# Fitting an antibody to a Halococcus MarR family regulator

The site on this MarR family transcriptional regulator from Halococcus posed a problem of mixed chemistry. Acids, bases, cysteines and small polar residues were spread over helices, strands and loops, with few large hydrophobic side chains among them. The binder was an antibody Fv, numbered here sequentially along each chain. All structures and binding effects were computed, with an interface score standing in for experiment.

Target: MSDVVELGVSLLANLDDDELDLATAIDRLETVTSDPHTTRTILDTAEKRGIIERADGRIRVRSGGFVRFERDVVTREGEFTCRRCGASITTGYFVQFDAGEHGPFGSSCIRKVIGRR

Starting design: VH: DVQLQESGPSLVKPSQTLSLTCSVTGDPNSDDFWSWIRKFPGNRLEYMGYVRAYGSSDYNPSLKSRISITRDTSKNQYYLDLNSVTTEDTATYYCANLANGYWGQGTLVTVSA VL: DIVLTQSPATLSVTPGNSVSLSCRASQSVDKNLHWYQQKSHESPRLLIKAASKLMSGIPSRFSGSGSGTDFTLSINSVETEDFGMYFCQQSDDEIPTFGGGTKLEIK

In silico complex, binder last:
């Protein structure tokens, strides 16, 4: 199992959303991987593990995980490109999952990737 | 060197769909973001949205009901469709990769009866 | 939306003199503020990234400063090629916004 697949599964396991469109989930997974085959593998693996359920173009998130910003998000100063929107930023936000670190993001984009309002 | 070139009609009638193409040449990075920005008469710039090489997109909320930004991976082309245009959509339209500071030359589109 | 207010709208200068252009954001953008130059019939040209980072190929007479809400583009000893429009752009919010511009013209 590649580190990229485990990172994508960790992202899905820690979404704030109870349910979301499959297209939205795929958009968030594109911050992890650019390969459609890997994206399919992430979704299949998460479903087999009971982390998500897929029906009618929607995903129900069945895990109880979530991101706690004070504990699970670190910031770094540097020169970054946001993985969600491509913005040039000097403070990168990185989510810490058991499977690894995911980022960088801008402060608004990290909230959207994890489903936080 | 990456180069961007806009193409499409220079005149569109109200209520029609404005359709533009951005052709990217050189050696573009597959992870790049391709944006559309427009410049109104009076020099106001407005970010319209982006598409990634894999099709992920997001749009300025002010346009979200009538905009689509898409791609053709086989041609290195990126498309803007803006539905139901009015004279207020008259502007110079640019495609851009903002992270690297690459902009096309721009194409003036006039919306007029 | 983050509103960027540029001042002055027009700045007249004799070549050889120095100028400063202001950009004020309606809320903090940290250092996520960029400066562009646009001359007549040309595309915008990125001058300064991240408030103060001079882009490769841009003359050293250009400099940027600021953080949060107040930003300045400085041009030391203006040359005739510098006349044109200058825009700031923020990238702190997911939807970038641009300032209204400052026109730099010969006095």
């Amino acid at each position: 199992m590649s580190d990229v697949v485990e990172l994508g599964v960790s992202l899905l396991a820690n979404l704030d959303d109870d349910e979301l469109d499959l297209a939205t989930a795929i958009d968030r997974l594109e911050t992890v991987t650019s390969d459609p085959h890997t994206t399919r593998t992430i979704l299949d693996t998460a479903e087999k593990r009971g982390i998500i359920e897929r029906a009618d173009g929607r995903i129900r998130v069945r895990s109880g995980g979530f991101v706690r910003f004070e504990r699970d998000v670190v910031t770094r100063e540097g020169e970054f490109t946001c993985r969600r929107c491509g913005a040039s930023i000097t403070t990168g936000y990185f989510v810490q999952f058991d499977a690894g670190e995911h980022g960088p993001f801008g402060s608004s984009c990290i909230r959207k990737v994890i489903g936080r309002r | 060197d990456v180069q961007l070139q806009e193409s499409g009609p220079s005149l569109v009638k109200p209520s029609q769909t404005l359709s533009l193409t951005c052709s990217v040449t050189g050696d573009p990075n597959s992870d790049d973001f391709w944006s559309w920005i427009r410049k109104f008469p009076g020099n106001r710039l407005e970010y319209m949205g982006y598409v990634r090489a894999y099709g992920s997109s997001d749009y300025n909320p002010s346009l979200k009901s009538r905009i689509s930004i898409t791609r053709d991976t086989s041609k290195n082309q990126y498309y803007l469709d803006l539905n139901s245009v009015t004279t207020e959509d008259t502007a110079t339209y640019y495609c851009a990769n903002l992270a690297n500071g690459y902009w096309g030359q721009g194409t003036l589109v006039t919306v007029s009866a | 939306d983050i509103v960027l207010t540029q001042s002055p709208a027009t700045l007249s200068v004799t070549p050889g003199n120095s100028v400063s252009l202001s950009c004020r954001a309606s809320q903090s953008v940290d250092k996520n503020l960029h400066w562009y130059q646009q001359k007549s019939h040309e595309s915008p040209r990125l001058l300064i990234k991240a408030a103060s980072k001079l882009m490769s190929g841009i003359p050293s007479r250009f400099s940027g400063s600021g953080s949060g809400t107040d930003f300045t583009l400085s041009i030391n000893s203006v040359e005739t090629e510098d006349f044109g429009m200058y825009f700031c752009q923020q990238s702190d919010d997911e939807i970038p916004t641009f300032g209204g511009g400052t026109k730099l013209e010969i006095k």

## Round 1

Changing light-chain Asn32 to Asp, in CDR-L1, gave a design expected to be a stronger binder than the start, and it became the running best. The starting design had no reliable docked position. Asp32 now lay against target Ile89 and hydrogen-bonded to the backbone and side chain of Thr90. A carboxylate accepts hydrogen bonds well, which may have helped anchor this loop.

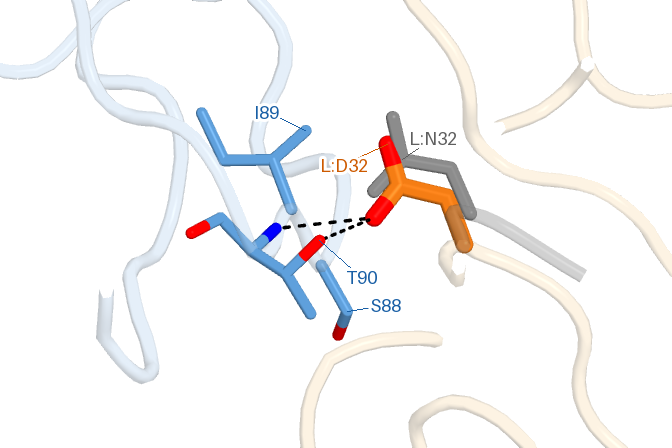
Light-chain Asn32 to Asp beside target Ser88, Ile89 and Thr90, with the old side chain gray, the new one orange and target residues blue. Each close-up shows one of several predicted models, with close polar atoms joined by dashes; the text counts only contacts that most of the models share.

## Round 2

Heavy-chain Tyr50 to Trp and Arg52 to Lys, both in CDR-H2, left the score about level, and neither was kept. Trp50 retained tyrosine's contact with target Cys85 and rested against Arg84, but lost the hydrogen bond to its backbone. Lys52 kept arginine's bond to the target Glu30 backbone, while losing the packing there and the bond to the Arg83 backbone. Similar chemistry apparently preserved enough of the fit.

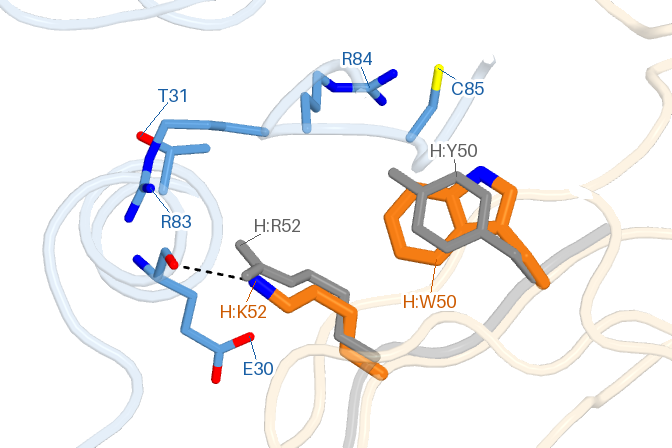
Heavy-chain Tyr50 to Trp and Arg52 to Lys near target Glu30, Arg83, Arg84 and Cys85.

## Round 3

Heavy-chain Ser57 to Arg, in CDR-H2, made little difference to the score and was not retained. Neither side chain touched the target consistently. Elsewhere, light-chain Glu94 gained a salt bridge to target Arg84, without a net benefit.

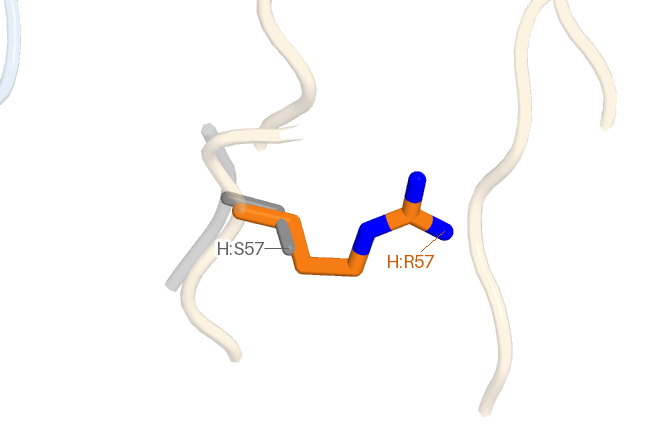
Heavy-chain Ser57 to Arg, with no target residue close enough to draw.

## Round 4

With light-chain Asp93 to Leu, in CDR-L3, the design was expected to be a much weaker binder. Aspartate had sat against target Gly106 and Ser108, hydrogen-bonding to the Ser108 backbone. With leucine, the complex could not be placed confidently, suggesting that a hydrophobic side chain suited this polar spot poorly.

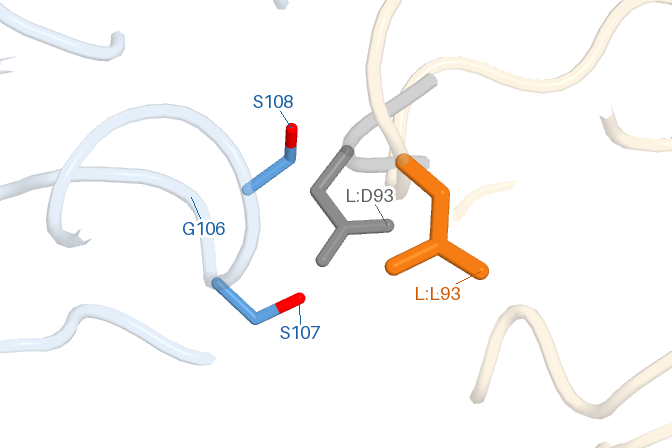
Light-chain Asp93 to Leu beside target Gly106, Ser107 and Ser108.

## Round 5

Heavy-chain Phe33 to Val, in CDR-H1, was far inferior by the score. The ring had covered target Arg83, Arg84, Cys85 and Gly86, and without it the docking became uncertain. Valine was probably too short to span that stretch.

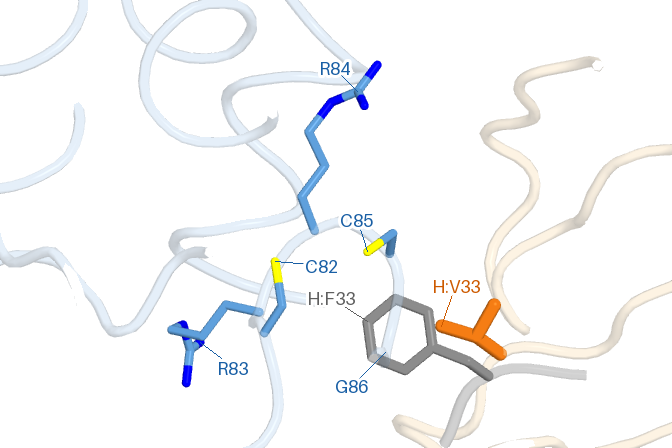
Heavy-chain Phe33 to Val beside target Cys82 through Gly86.

## Round 6

Pairing heavy-chain Phe33 to Val with Gly101 to Asp, in CDR-H3, also gave a far inferior score. Gly101 had made no stable target contact, and an acid there did not restore a defined complex. Losing the ring was sufficient to account for the result.

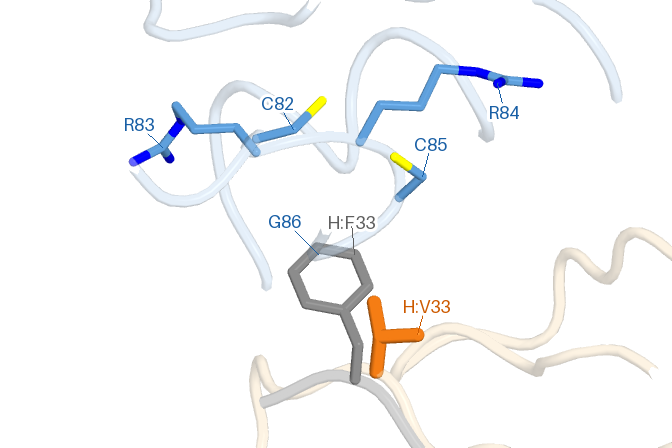
Heavy-chain Phe33 to Val against target Cys82 through Gly86.

## Round 7

Heavy-chain Ser56 to Asp, in CDR-H2, was expected to make a much weaker binder. Serine had hydrogen-bonded to target Asp27 and Glu30, with its backbone also bonding to Glu30. Aspartate replaced a hydroxyl donor with a negative charge beside two acids, so repulsion plausibly explained why no dependable arrangement remained.

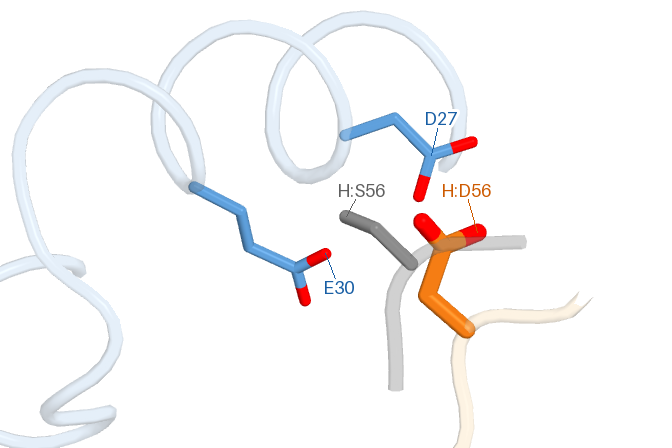
Heavy-chain Ser56 to Asp facing target Asp27 and Glu30.

## Round 8

Heavy-chain Phe33 to Ile fell far below the running best by the score. As with valine, the ring's packing on target Arg83 through Gly86 gave way to uncertain docking. Hydrophobicity alone seemed insufficient where a broad, flat face had rested.

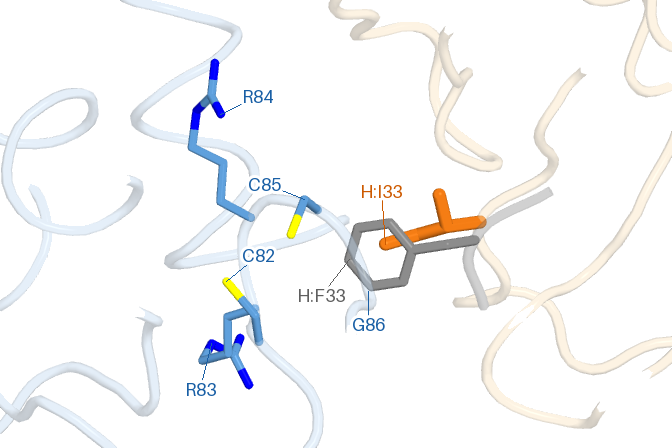
Heavy-chain Phe33 to Ile beside target Cys82 through Gly86.

## Round 9

Heavy-chain Phe33 to Val together with Tyr54 to Gly, in CDR-H2, was inferior by the score. Besides the Phe33 ring, this removed a side chain that had lain against target Glu30 and Ser34. The decline was smaller than with Val33 alone, but the modelled complex was too uncertain to show why.

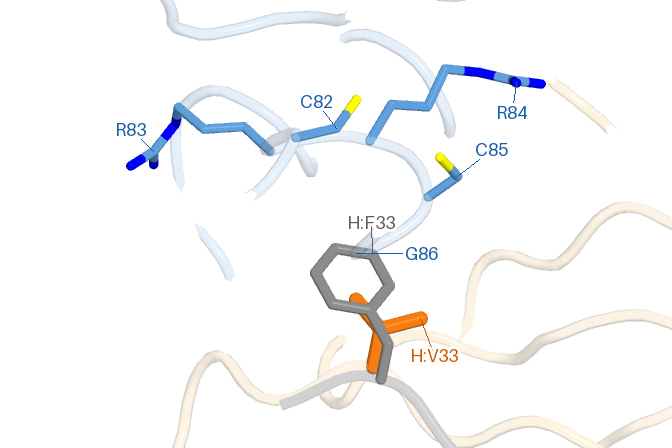
Heavy-chain Phe33 to Val near target Cys82 through Gly86.

## Round 10

Changing heavy-chain Asp31 to Tyr, in CDR-H1, yielded a design expected to be a far weaker binder. Aspartate had hydrogen-bonded to target Ser34, whereas the tyrosine variant found no convincing placement. Lost bonding, lost charge or added bulk could each have contributed.

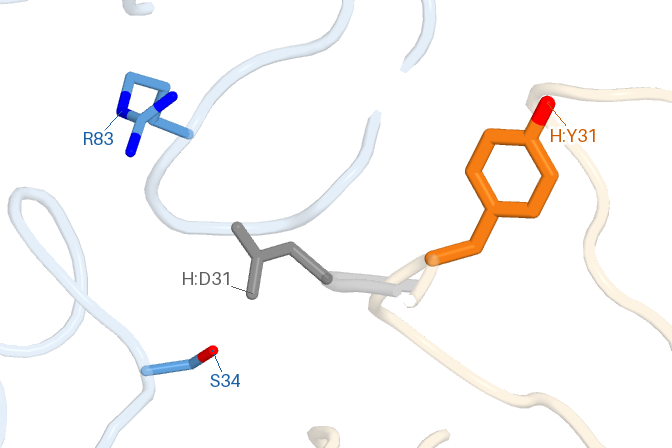
Heavy-chain Asp31 to Tyr near target Ser34 and Arg83.

## Round 11

The combination of heavy-chain Leu98 to Ile, in CDR-H3, and light-chain Ser91 to Gly, in CDR-L3, was inferior by the score. Leu98 had only grazed target Ser88, while Ser91 had hydrogen-bonded to its backbone. The docking became unreliable, possibly through loss of that hydroxyl, although neither change was tested alone.

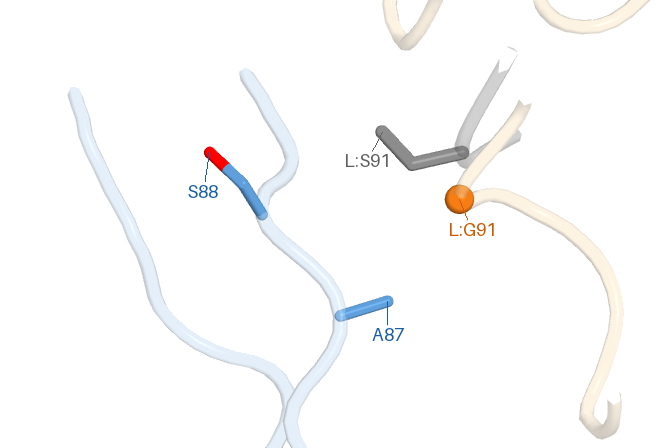
Light-chain Ser91 to Gly beside target Ala87 and Ser88.

## Round 12

Light-chain Lys49 to Gln, in the framework, plus Asp93 to His produced a far inferior score. Lys49 had just brushed target Ser88, and Asp93 had fitted against Gly106 and Ser108. No trustworthy complex emerged. Histidine may have been too bulky, but the framework change could also have mattered.

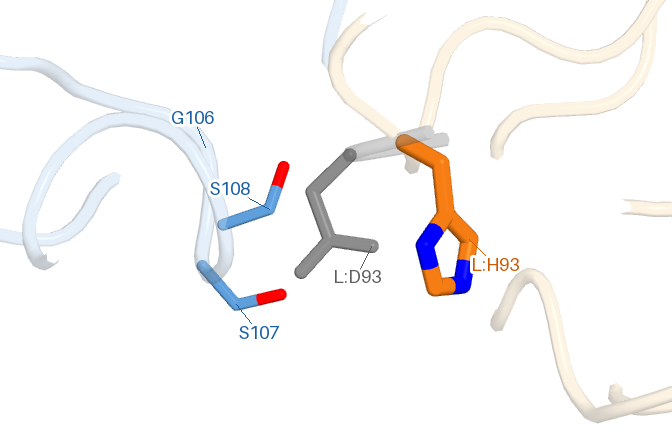
Light-chain Asp93 to His beside target Gly106, Ser107 and Ser108.

## Round 13

A much weaker binder was expected from heavy-chain Tyr50 to Ser. Tyrosine had reached both the target Arg84 backbone and Cys85, and serine left the interface undefined. Since tryptophan had been tolerated in round 2 without that hydrogen bond, aromatic bulk probably mattered more than the hydroxyl.

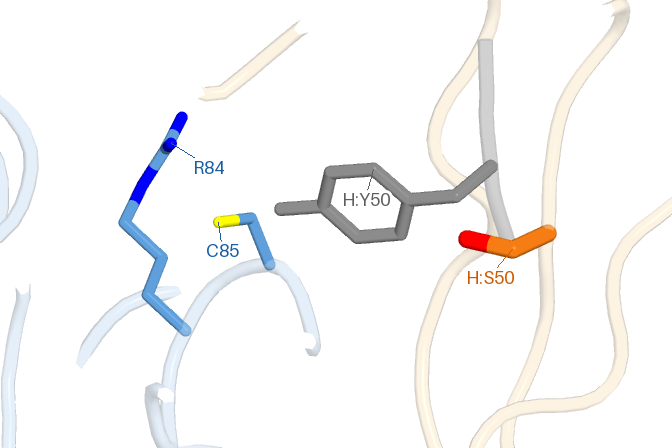
Heavy-chain Tyr50 to Ser near target Arg84 and Cys85.

## Round 14

Light-chain Asp93 to Asn scored about the same as the running best and was not adopted. Asparagine made only glancing contact with target Ser108, losing the backbone hydrogen bond and the packing on Gly106. Neither that bond nor the charge therefore seemed essential. Set beside leucine and histidine, this suggested a preference for a compact polar residue.

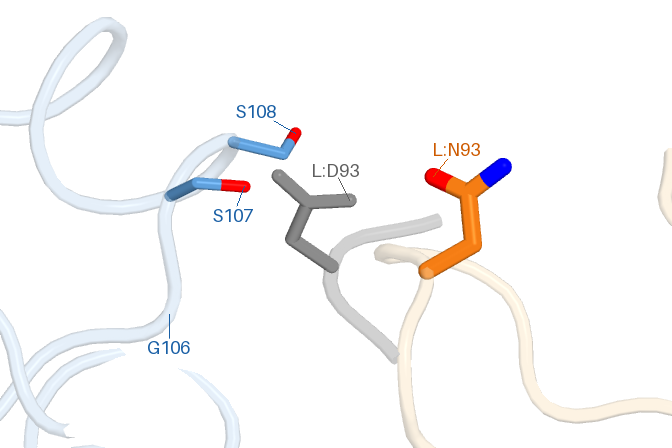
Light-chain Asp93 to Asn beside target Gly106, Ser107 and Ser108.

## Round 15

Heavy-chain Tyr54 to Gly, on its own, was expected to give a much stronger binder and became the running best. The backbone hydrogen bond to target Glu30 survived, while the ring's packing on Glu30 and Ser34 disappeared, as did the bond from heavy-chain Ser56 to target Asp27. These losses did not explain the gain. Glycine may have relieved crowding or allowed a more favorable CDR-H2 turn.

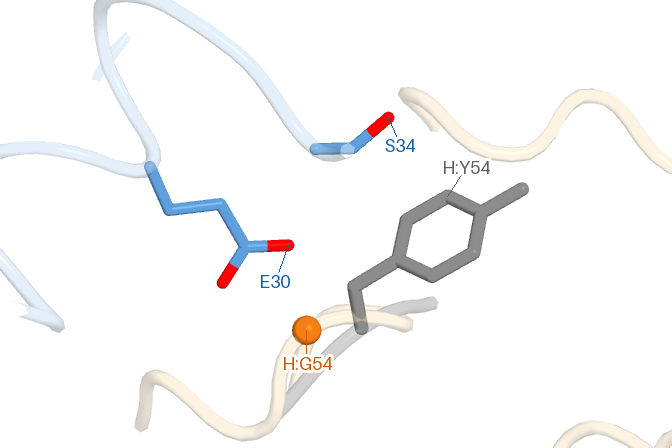
Heavy-chain Tyr54 to Gly near target Glu30 and Ser34.

## Round 16

Heavy-chain Ser57 to Arg with light-chain Asp92 to Phe, in CDR-L3, was superior by the score, and both changes were carried forward. Neither position held a lasting target contact before or after, so the cause was unclear. Arg57 alone had been neutral in round 3, but that design still carried Tyr54, and the gain could not be assigned to Phe92.

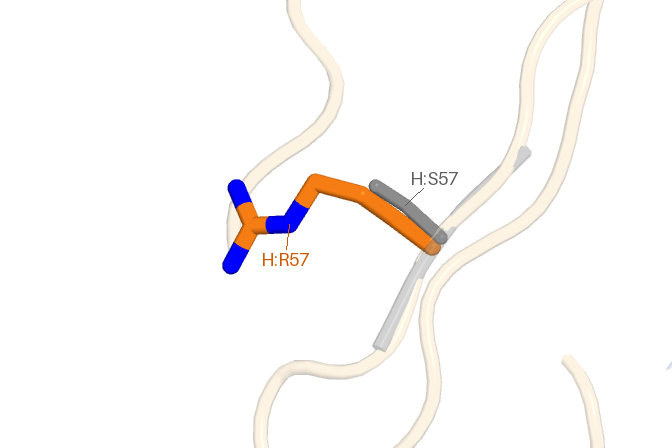
Heavy-chain Ser57 to Arg, with no target residue within drawing range.

## Round 17

Heavy-chain Arg52 to Pro was far inferior by the score. Arginine had packed against target Glu30 and hydrogen-bonded to the backbones of Glu30 and Arg83, despite the latter's like charge. Proline scarcely reached Glu30, the binder shifted, and heavy-chain Ser56 lost its hold on Glu30 too. Unlike lysine, proline cannot donate hydrogen bonds, and its rigidity may have distorted the loop.

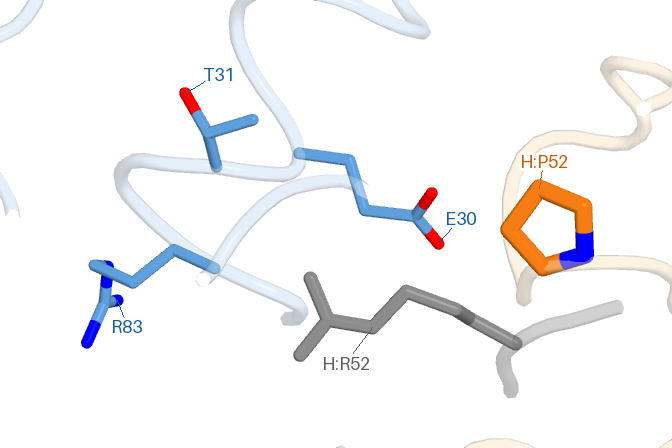
Heavy-chain Arg52 to Pro near target Glu30, Thr31 and Arg83.

## What the predictions favored

The best design came from round 16, combining light-chain Asn32 to Asp and Asp92 to Phe with heavy-chain Tyr54 to Gly and Ser57 to Arg. It had a confidently modelled interface and was expected to be a much stronger binder than the start.

Final design: VH: DVQLQESGPSLVKPSQTLSLTCSVTGDPNSDDFWSWIRKFPGNRLEYMGYVRAGGSRDYNPSLKSRISITRDTSKNQYYLDLNSVTTEDTATYYCANLANGYWGQGTLVTVSA VL: DIVLTQSPATLSVTPGNSVSLSCRASQSVDKDLHWYQQKSHESPRLLIKAASKLMSGIPSRFSGSGSGTDFTLSINSVETEDFGMYFCQQSFDEIPTFGGGTKLEIK

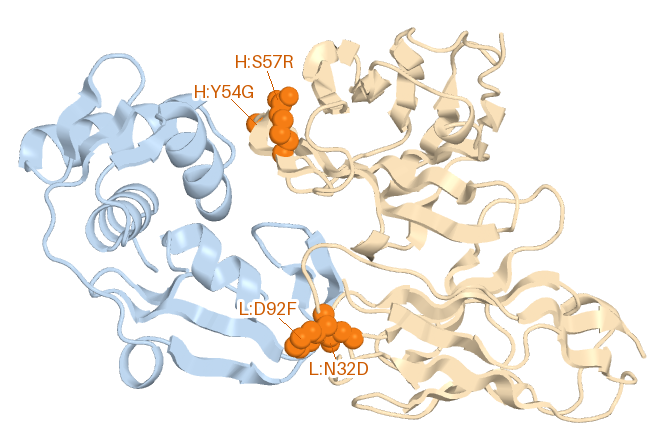
The final complex, with the target pale blue, the binder pale orange and side chains differing from the start as orange spheres.

The predictions favored aromatic cover for target Arg83 through Gly86, supplied by heavy-chain Phe33 and Tyr50. Around target Glu30, they favored a long hydrogen-bond donor at heavy-chain position 52, glycine at 54 and serine at 56. Along target Ala87 through Thr90, small hydrogen-bonding groups served, namely light-chain Asp32 and Ser91.

Salt bridges, untested by any change, completed the interface: heavy-chain Asp58 with target Arg84, light-chain Glu94 with target Arg84 and Lys112, and light-chain Lys53 with target Glu79.

The predictions argued against shrinking heavy-chain Phe33 or Tyr50, and against tyrosine at heavy-chain position 31, proline at 52 or an acid at 56. Light-chain position 93 appeared best kept compact and polar.